# Redesigning a minibinder for a filamentous hemagglutinin domain

The target, a filamentous hemagglutinin N-terminal domain-containing protein from Pseudomonadota: INQHTDKLITNWQDFSVAGGERVSFKQPDVKSVALNRVIGTNGSQIHGQIDANGKVFVVNPNGVVFGAGAQVNVGGLVASTKDISDKDFLAGTYRFSGTSGHSVENAGTITAAEGGSVALLG

The starting binder, 79 residues long: DTIYLSPGWKEIGRGKNEVIYKQKRRLVVIIRNVKSDKEVERLKRKYEYILEKSNLIYIQLILFLGDDVIIFDLYKKHQ

Co-folded model of the target and the binder:
Amino acid sequence: INQHTDKLITNWQDFSVAGGERVSFKQPDVKSVALNRVIGTNGSQIHGQIDANGKVFVVNPNGVVFGAGAQVNVGGLVASTKDISDKDFLAGTYRFSGTSGHSVENAGTITAAEGGSVALLG
Amino acid sequence: DTIYLSPGWKEIGRGKNEVIYKQKRRLVVIIRNVKSDKEVERLKRKYEYILEKSNLIYIQLILFLGDDVIIFDLYKKHQ
């Protein structure tokens, strides 16, 4: 995924990474943020690799699971079952709202670059 | 809800509803039990001022307001 703007919003029917697959976000700088909102009905199953030079948000009300083989190497991560509006995201006010019966679980390896953080919301 | 920090972050302060971590010239400030959107704005302005008047280059502000989580990435303009 090549991101050419400070902020990118992508609405997915499904967002999952199988074992052996790799999803790379190539972003303009380390402050860049990619929002991956899932609008379908399946939870996100992350068993492969995600890497990014900036920040990545994965928003899925149906749950997010990072499996034992998952390798996530990003400048920062938010994985959330709470939703965020396009308006708030673009404004830089990252407000995650709502509750679901689903959760964010991590059995894998999530690494934020120096000075970065990982938020699992749900 | 879980907040992980990369290696190298050190807790430098803790209160009843807040925890502050520092790594070099960067802070992560986590504040729970925030009462209103008005308080969210007050806290944002407070930490913007602290960032401007300090040698810090970045503050991440993570606020828990009821069931909502609000995150601000505050960068010093010239860093």

The binder pairs backbone to backbone with two target strands. Its first strand runs along target Val118 to Leu120, and its last along target Tyr94 to Phe96. Other binder residues meet the target loop carrying Glu114, Gly115 and Gly116.

All structures and effects here come from a structural model, so they are plausible predictions that no experiment has checked. Each variant is built on, and compared with, the best design so far, called the incumbent.

## The last strand and the Gly115 loop

What does Asp68Tyr/Ile71Asp do to the binder's last strand? It is predicted to impair binding severely, leaving no reliable model of the complex. Originally, binder Asp68 forms a salt bridge with target Arg95 and a hydrogen bond with Ser97, while binder Ile71 rests against target Tyr94. Either substitution could be responsible.

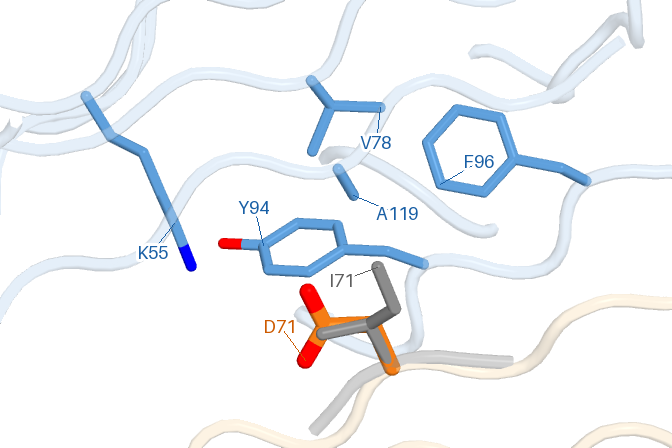
Ile71Asp near target Tyr94 and Phe96, with the old side chain gray, the new one orange and target residues blue. Dashes in these pictures mark polar contacts in a single prediction; a bond that most other predictions lack is treated as absent in the text.

How does Trp9Phe fare in the loop after the first strand? Binding is predicted to improve, and this variant becomes the incumbent. Phenylalanine still lies against target Gly115 but lacks tryptophan's hydrogen bond to the Gly116 backbone, and binder Ser6 also loses hydrogen bonds. The smaller ring may fit better, though the contacts do not explain the gain.

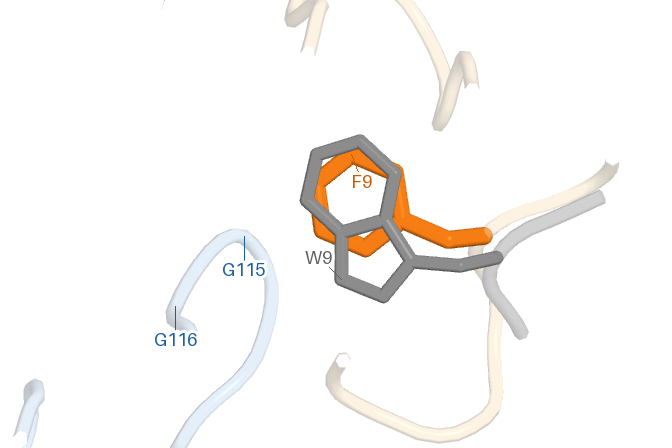
Trp9Phe beside target Gly115 and Gly116.

What about Gln23His, facing the same target loop? Predicted binding hardly changes, so the incumbent stays. Glutamine hydrogen-bonds to the backbone of target Gly115, whereas histidine touches and hydrogen-bonds to Glu114, apparently an even trade.

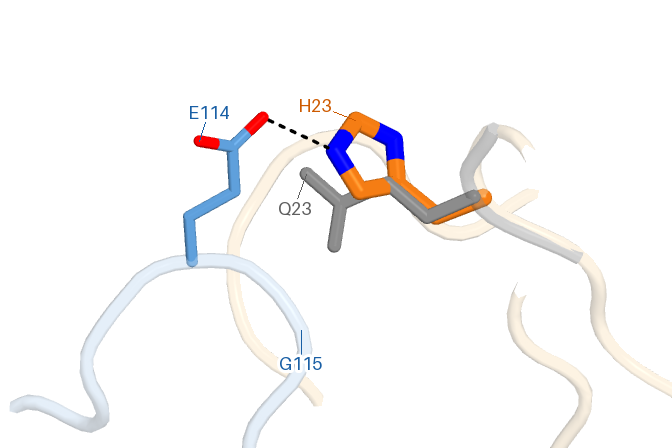
Gln23His beside target Glu114 and Gly115.

And if that position changes with a neighbor, in Gln23Asp/Arg26Tyr? The pair is predicted to improve binding and is carried forward. Binder Arg26 only grazed target Gly115, but tyrosine covers both Glu114 and Gly115. Binder Asp23 gives up the hydrogen bond and puts a negative charge near target Glu114. Since glycine leaves backbone exposed for a flat ring to lie on, tyrosine is the likelier contributor, but neither mutation is tested alone.

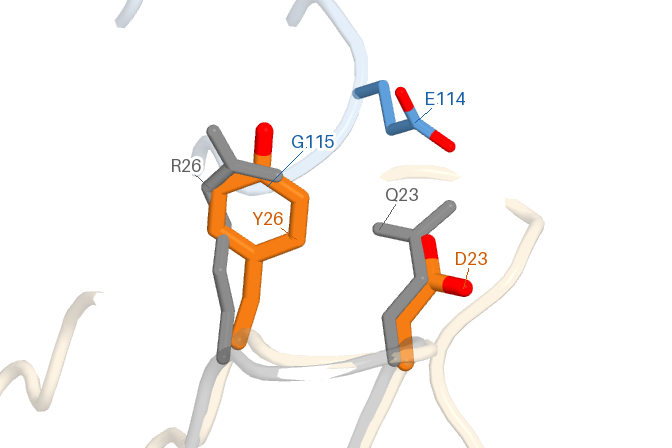
Gln23Asp/Arg26Tyr beside target Glu114 and Gly115.

## Around target Arg95 and Ser117

Does Ile70Val matter in the last strand? The model predicts essentially unchanged binding, and isoleucine is kept. Both branched side chains lean on target Arg95, so the extra carbon seems dispensable.

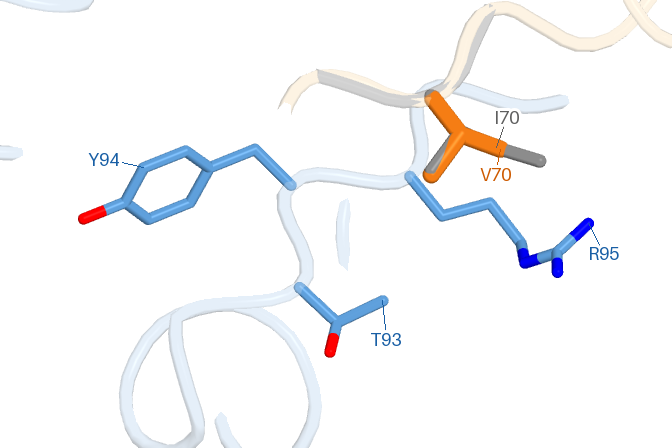
Ile70Val near target Thr93, Tyr94 and Arg95.

What follows from Tyr26Ile/Asp67Val? These mutations are predicted to impair binding. Binder Val67 retains aspartate's backbone hydrogen bond to target Lys82 and its contact with Thr99. Binder Ile26, however, scarcely reaches target Gly115 and no longer covers Glu114. That points to the missing ring, although removing the negative charge near target Lys82 could also contribute.

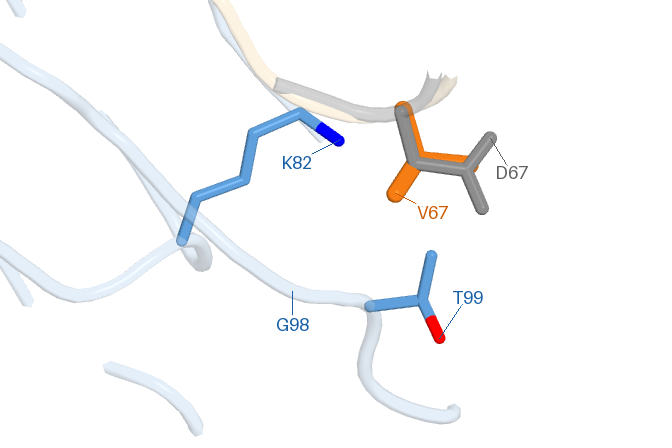
Asp67Val near target Lys82, Gly98 and Thr99.

How does the first strand respond to Leu5Tyr? The change is predicted to impair binding. Tyrosine presses against target Ser117, which the incumbent's leucine only brushes, but binder Tyr4 loses its contact with target Leu120. The larger side chain may gain its contact by unsettling the neighboring strand pairing.

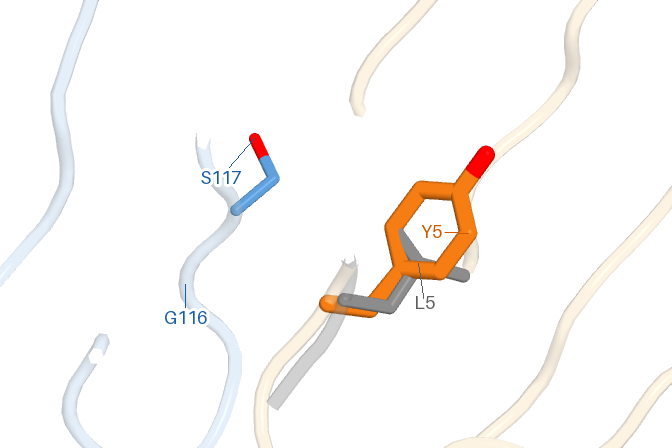
Leu5Tyr beside target Gly116 and Ser117.

What does Asp68Tyr do by itself? It is predicted to impair binding drastically, again with no dependable placement of the binder. Tyrosine cannot replace aspartate's salt bridge to target Arg95, and its bulk may disrupt the fit against Ser97. This mutation could account for the first variant's result, leaving the effect of Ile71Asp unknown.

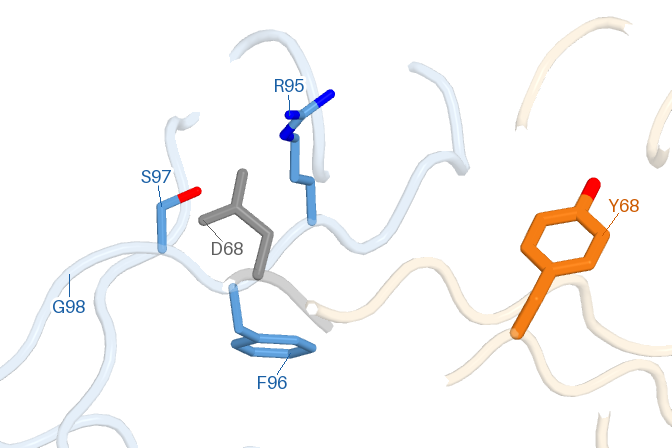
Asp68Tyr, laid onto the incumbent's pose, near target Arg95 and Ser97.

Where does Asp1Phe/Ile70Asp lead? A large impairment of binding is predicted. Binder Asp1 touched target Leu121 and hydrogen-bonded to the Gly122 backbone, while phenylalanine makes only glancing contact with Leu120 and Leu121. Binder Asp70 gains a salt bridge to target Arg95, but binder Asp68 loses its own. The two aspartates may compete for one partner, though either mutation could cause the decline.

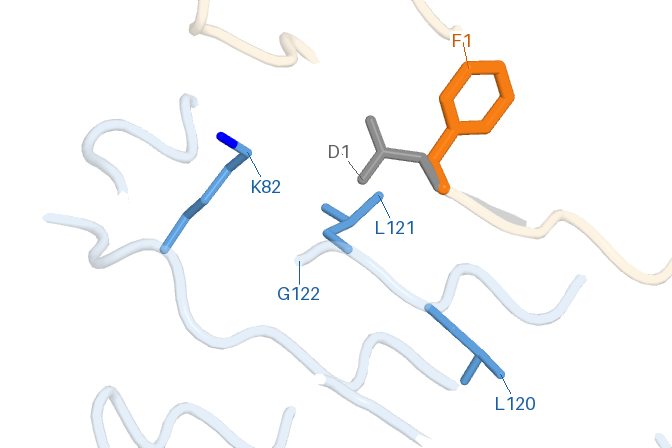
Asp1Phe near target Leu120, Leu121 and Gly122.

## The binder's amino terminus and its two pairing strands

What happens with Asp1Ser? Serine is predicted to improve binding, making this the new incumbent. It keeps the contact with target Leu121 without the hydrogen bond to Gly122, and binder Leu5 settles against target Ser117. Shedding a charge beside a hydrophobic leucine may help, but the contacts offer no clear cause.

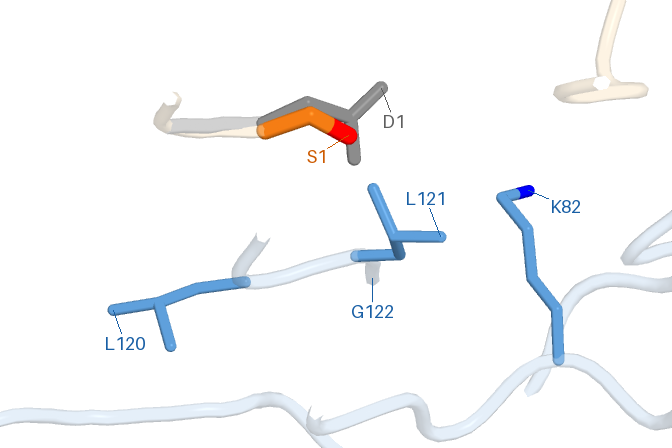
Asp1Ser near target Leu121 and Gly122.

How does Leu5Tyr/Phe72Asn compare? Together they are predicted to impair binding sharply. Binder residue 5 touches target Ser117 as either leucine or tyrosine, but binder Asn72 largely loses phenylalanine's contact with target Thr93. Leu5Tyr alone cost less on the previous incumbent, suggesting that losing the Phe72 ring adds to the damage.

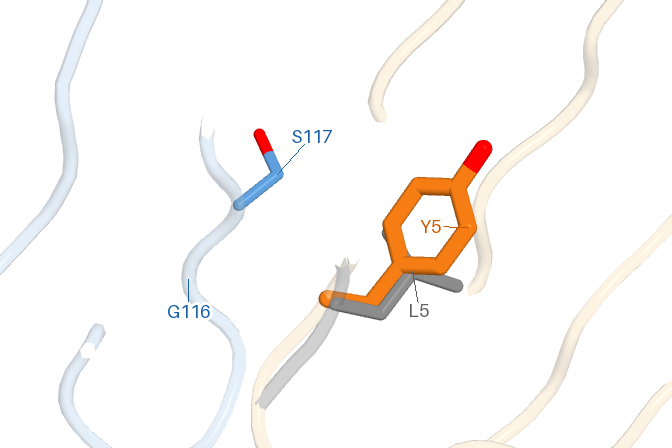
Leu5Tyr near target Gly116 and Ser117.

What of Ser1Val, back at the terminus? Valine is predicted to impair binding. It touches target Leu121 as serine does, and binder Thr2 gains contact with target Leu120, but binder Ile3 slips off target Ala119. Perhaps a branched hydrophobic residue shifts the strand's start, where a small, neutral, polar one sits easily.

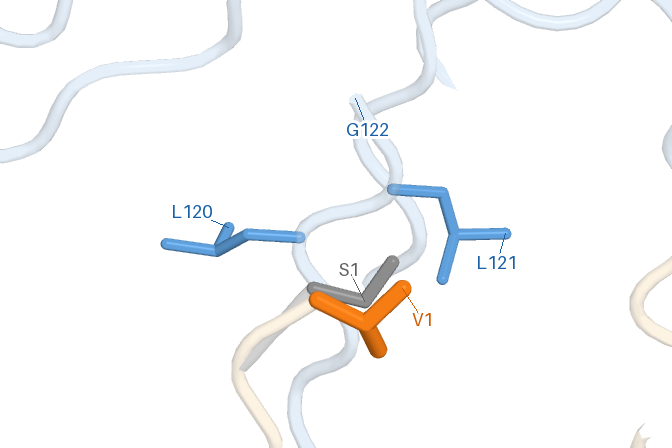
Ser1Val near target Leu120, Leu121 and Gly122.

Does Ile3Leu/Asp23Asn shift the balance? Binding is predicted to stay about level, and the incumbent holds. Binder Leu3 covers target Ala119 as isoleucine did. Binder Asn23 removes the like charge near target Glu114 and hardly touches it. Unless the mutations offset each other, that repulsion appears to cost little.

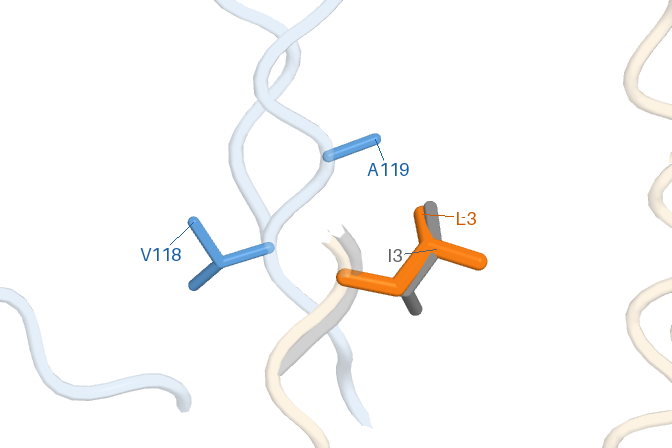
Ile3Leu beside target Val118 and Ala119.

## The target's glycine loop, Lys55 and strand edges

What comes of Phe9Tyr/Tyr58Arg? No appreciable change in binding is predicted. Binder Tyr9 stays against target Gly115 and adds a hydrogen bond to its backbone. Binder Arg58 bonds to that backbone too, replacing tyrosine's bond to target Lys55, while binder Tyr26 loses contact with target Glu114. The gains and losses may cancel.

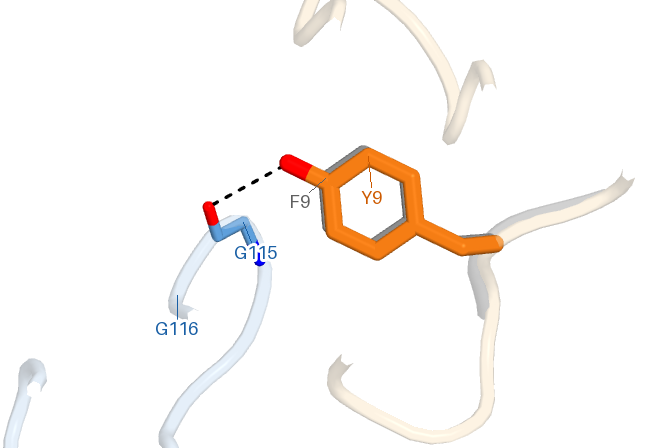
Phe9Tyr beside target Gly115 and Gly116.

How is the last strand affected by Ile71Thr? Predicted binding remains much the same. Threonine loses isoleucine's side-chain contact with target Tyr94 but preserves the backbone hydrogen bond. Both residues branch close to the backbone and suit strands, so the pairing may matter more than the packing.

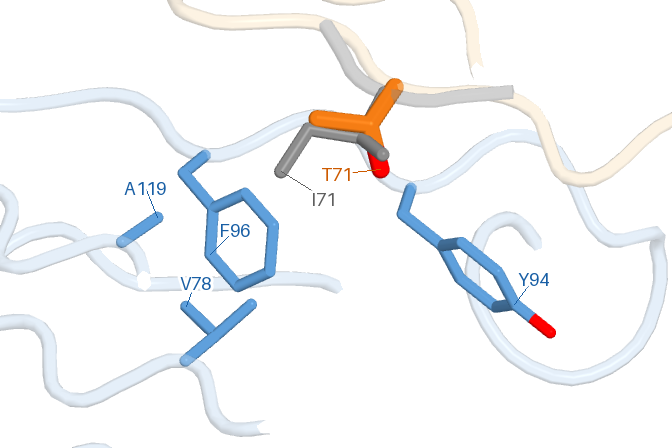
Ile71Thr near target Tyr94 and Phe96.

And Tyr58Gln? It too is predicted to leave binding about where it was. Glutamine maintains tyrosine's hydrogen bond to target Lys55 and adds one to the Gly115 backbone. This binder position seems to accept several long polar side chains, with no evident reward for the added bond.

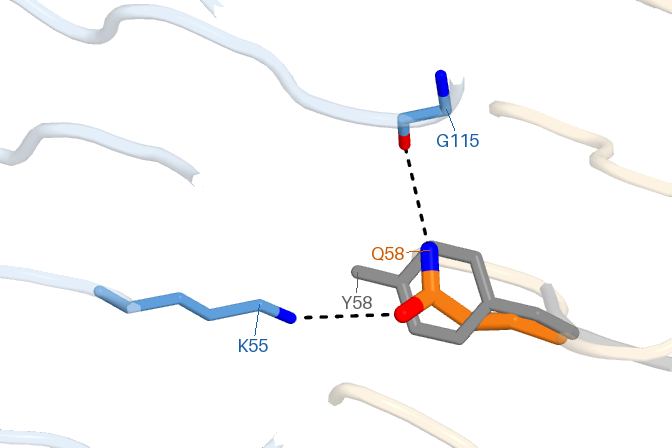
Tyr58Gln near target Lys55 and Gly115.

What is the effect of Tyr26Trp/Asp73Val? The combination is predicted to impair binding greatly, and no credible bound arrangement emerges. In the incumbent, binder Tyr26 lies over target Glu114 and Gly115, and binder Asp73 forms a salt bridge with target Lys55. Valine cannot make that bridge and tryptophan may crowd the loop, but their effects cannot be separated.

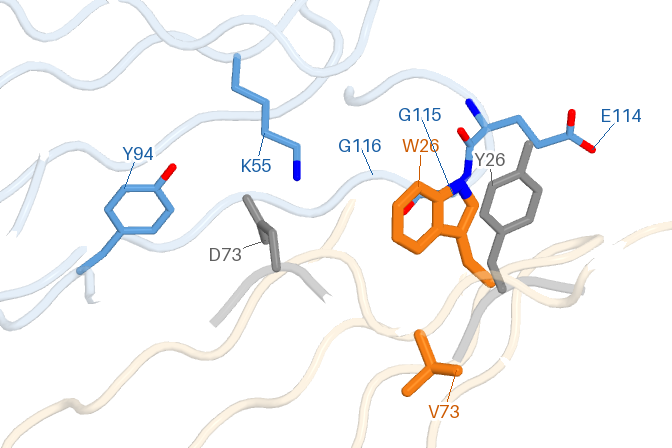
Tyr26Trp/Asp73Val, laid onto the incumbent's pose, near target Lys55, Glu114 and Gly115.

How about Ile3Asn/Ile70Val? The prediction is impaired binding. Binder Val70 still leans on target Arg95, but binder Asn3 loses most of isoleucine's contact with target Ala119. Because Ile70Val alone made little difference earlier, the likely cause is a polar residue replacing a hydrophobic one at position 3.

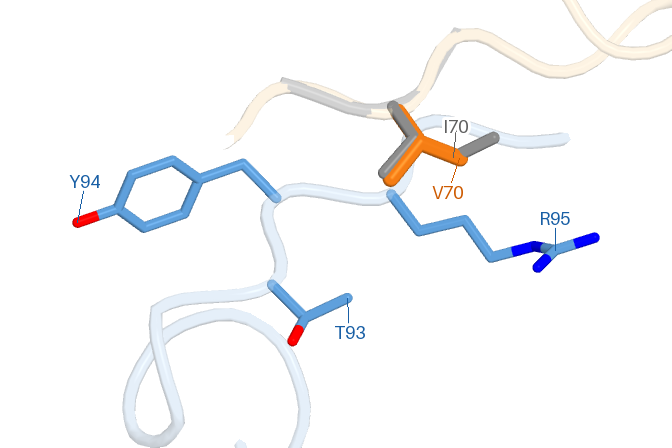
Ile70Val beside target Tyr94 and Arg95.

What does Tyr4Phe change? It is predicted to have little effect on binding, so tyrosine stays. Phenylalanine loses the hydrogen bond to target Asn106 and gains contact with Ile110, while still pairing with Val118 and packing against Val118 and Leu120. The ring seems to matter more than its hydroxyl.

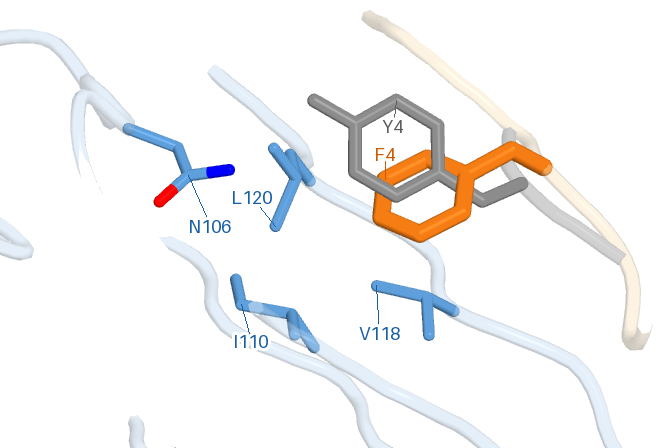
Tyr4Phe among target Asn106, Ile110, Val118 and Leu120.

## What the target favors

The best design carries Asp1Ser/Trp9Phe/Gln23Asp/Arg26Tyr and is predicted to bind far better than the starting one, with a confidently modelled interface.

Its sequence: STIYLSPGFKEIGRGKNEVIYKDKRYLVVIIRNVKSDKEVERLKRKYEYILEKSNLIYIQLILFLGDDVIIFDLYKKHQ

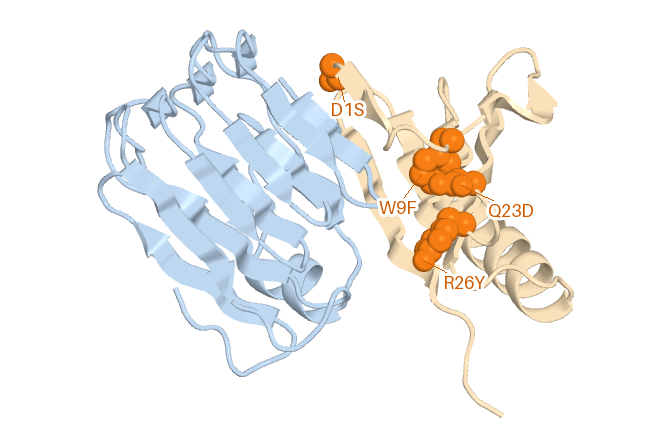
The final complex, with the target pale blue, the binder pale orange and side chains that differ from the start as orange spheres.

The predictions favor preserving both strand pairings. Along the binder's first strand, they prefer a small, uncharged polar residue at position 1, isoleucine or leucine at 3 against target Ala119, an aromatic ring at 4 over target Val118 and Leu120, and leucine at 5. Against the target's Gly115 loop, they favor single aromatic rings at binder position 9 and probably 26.

On the last strand, binder Asp68, facing target Arg95 and Ser97, has the clearest support. Binder Phe72 against target Thr93 and binder Asp73 opposite target Lys55 also look worth keeping, though the evidence comes from paired mutations. Binder positions 23 and 58 accept varied polar residues, and 70 and 71 tolerate smaller branched ones.

The models argue against tyrosine at binder positions 5 and 68, valine at 1 and, less certainly, asparagine at 3 or a second aspartate at 70 competing for target Arg95. Extra hydrogen bonds to the glycine loop are not, by themselves, predicted to improve binding.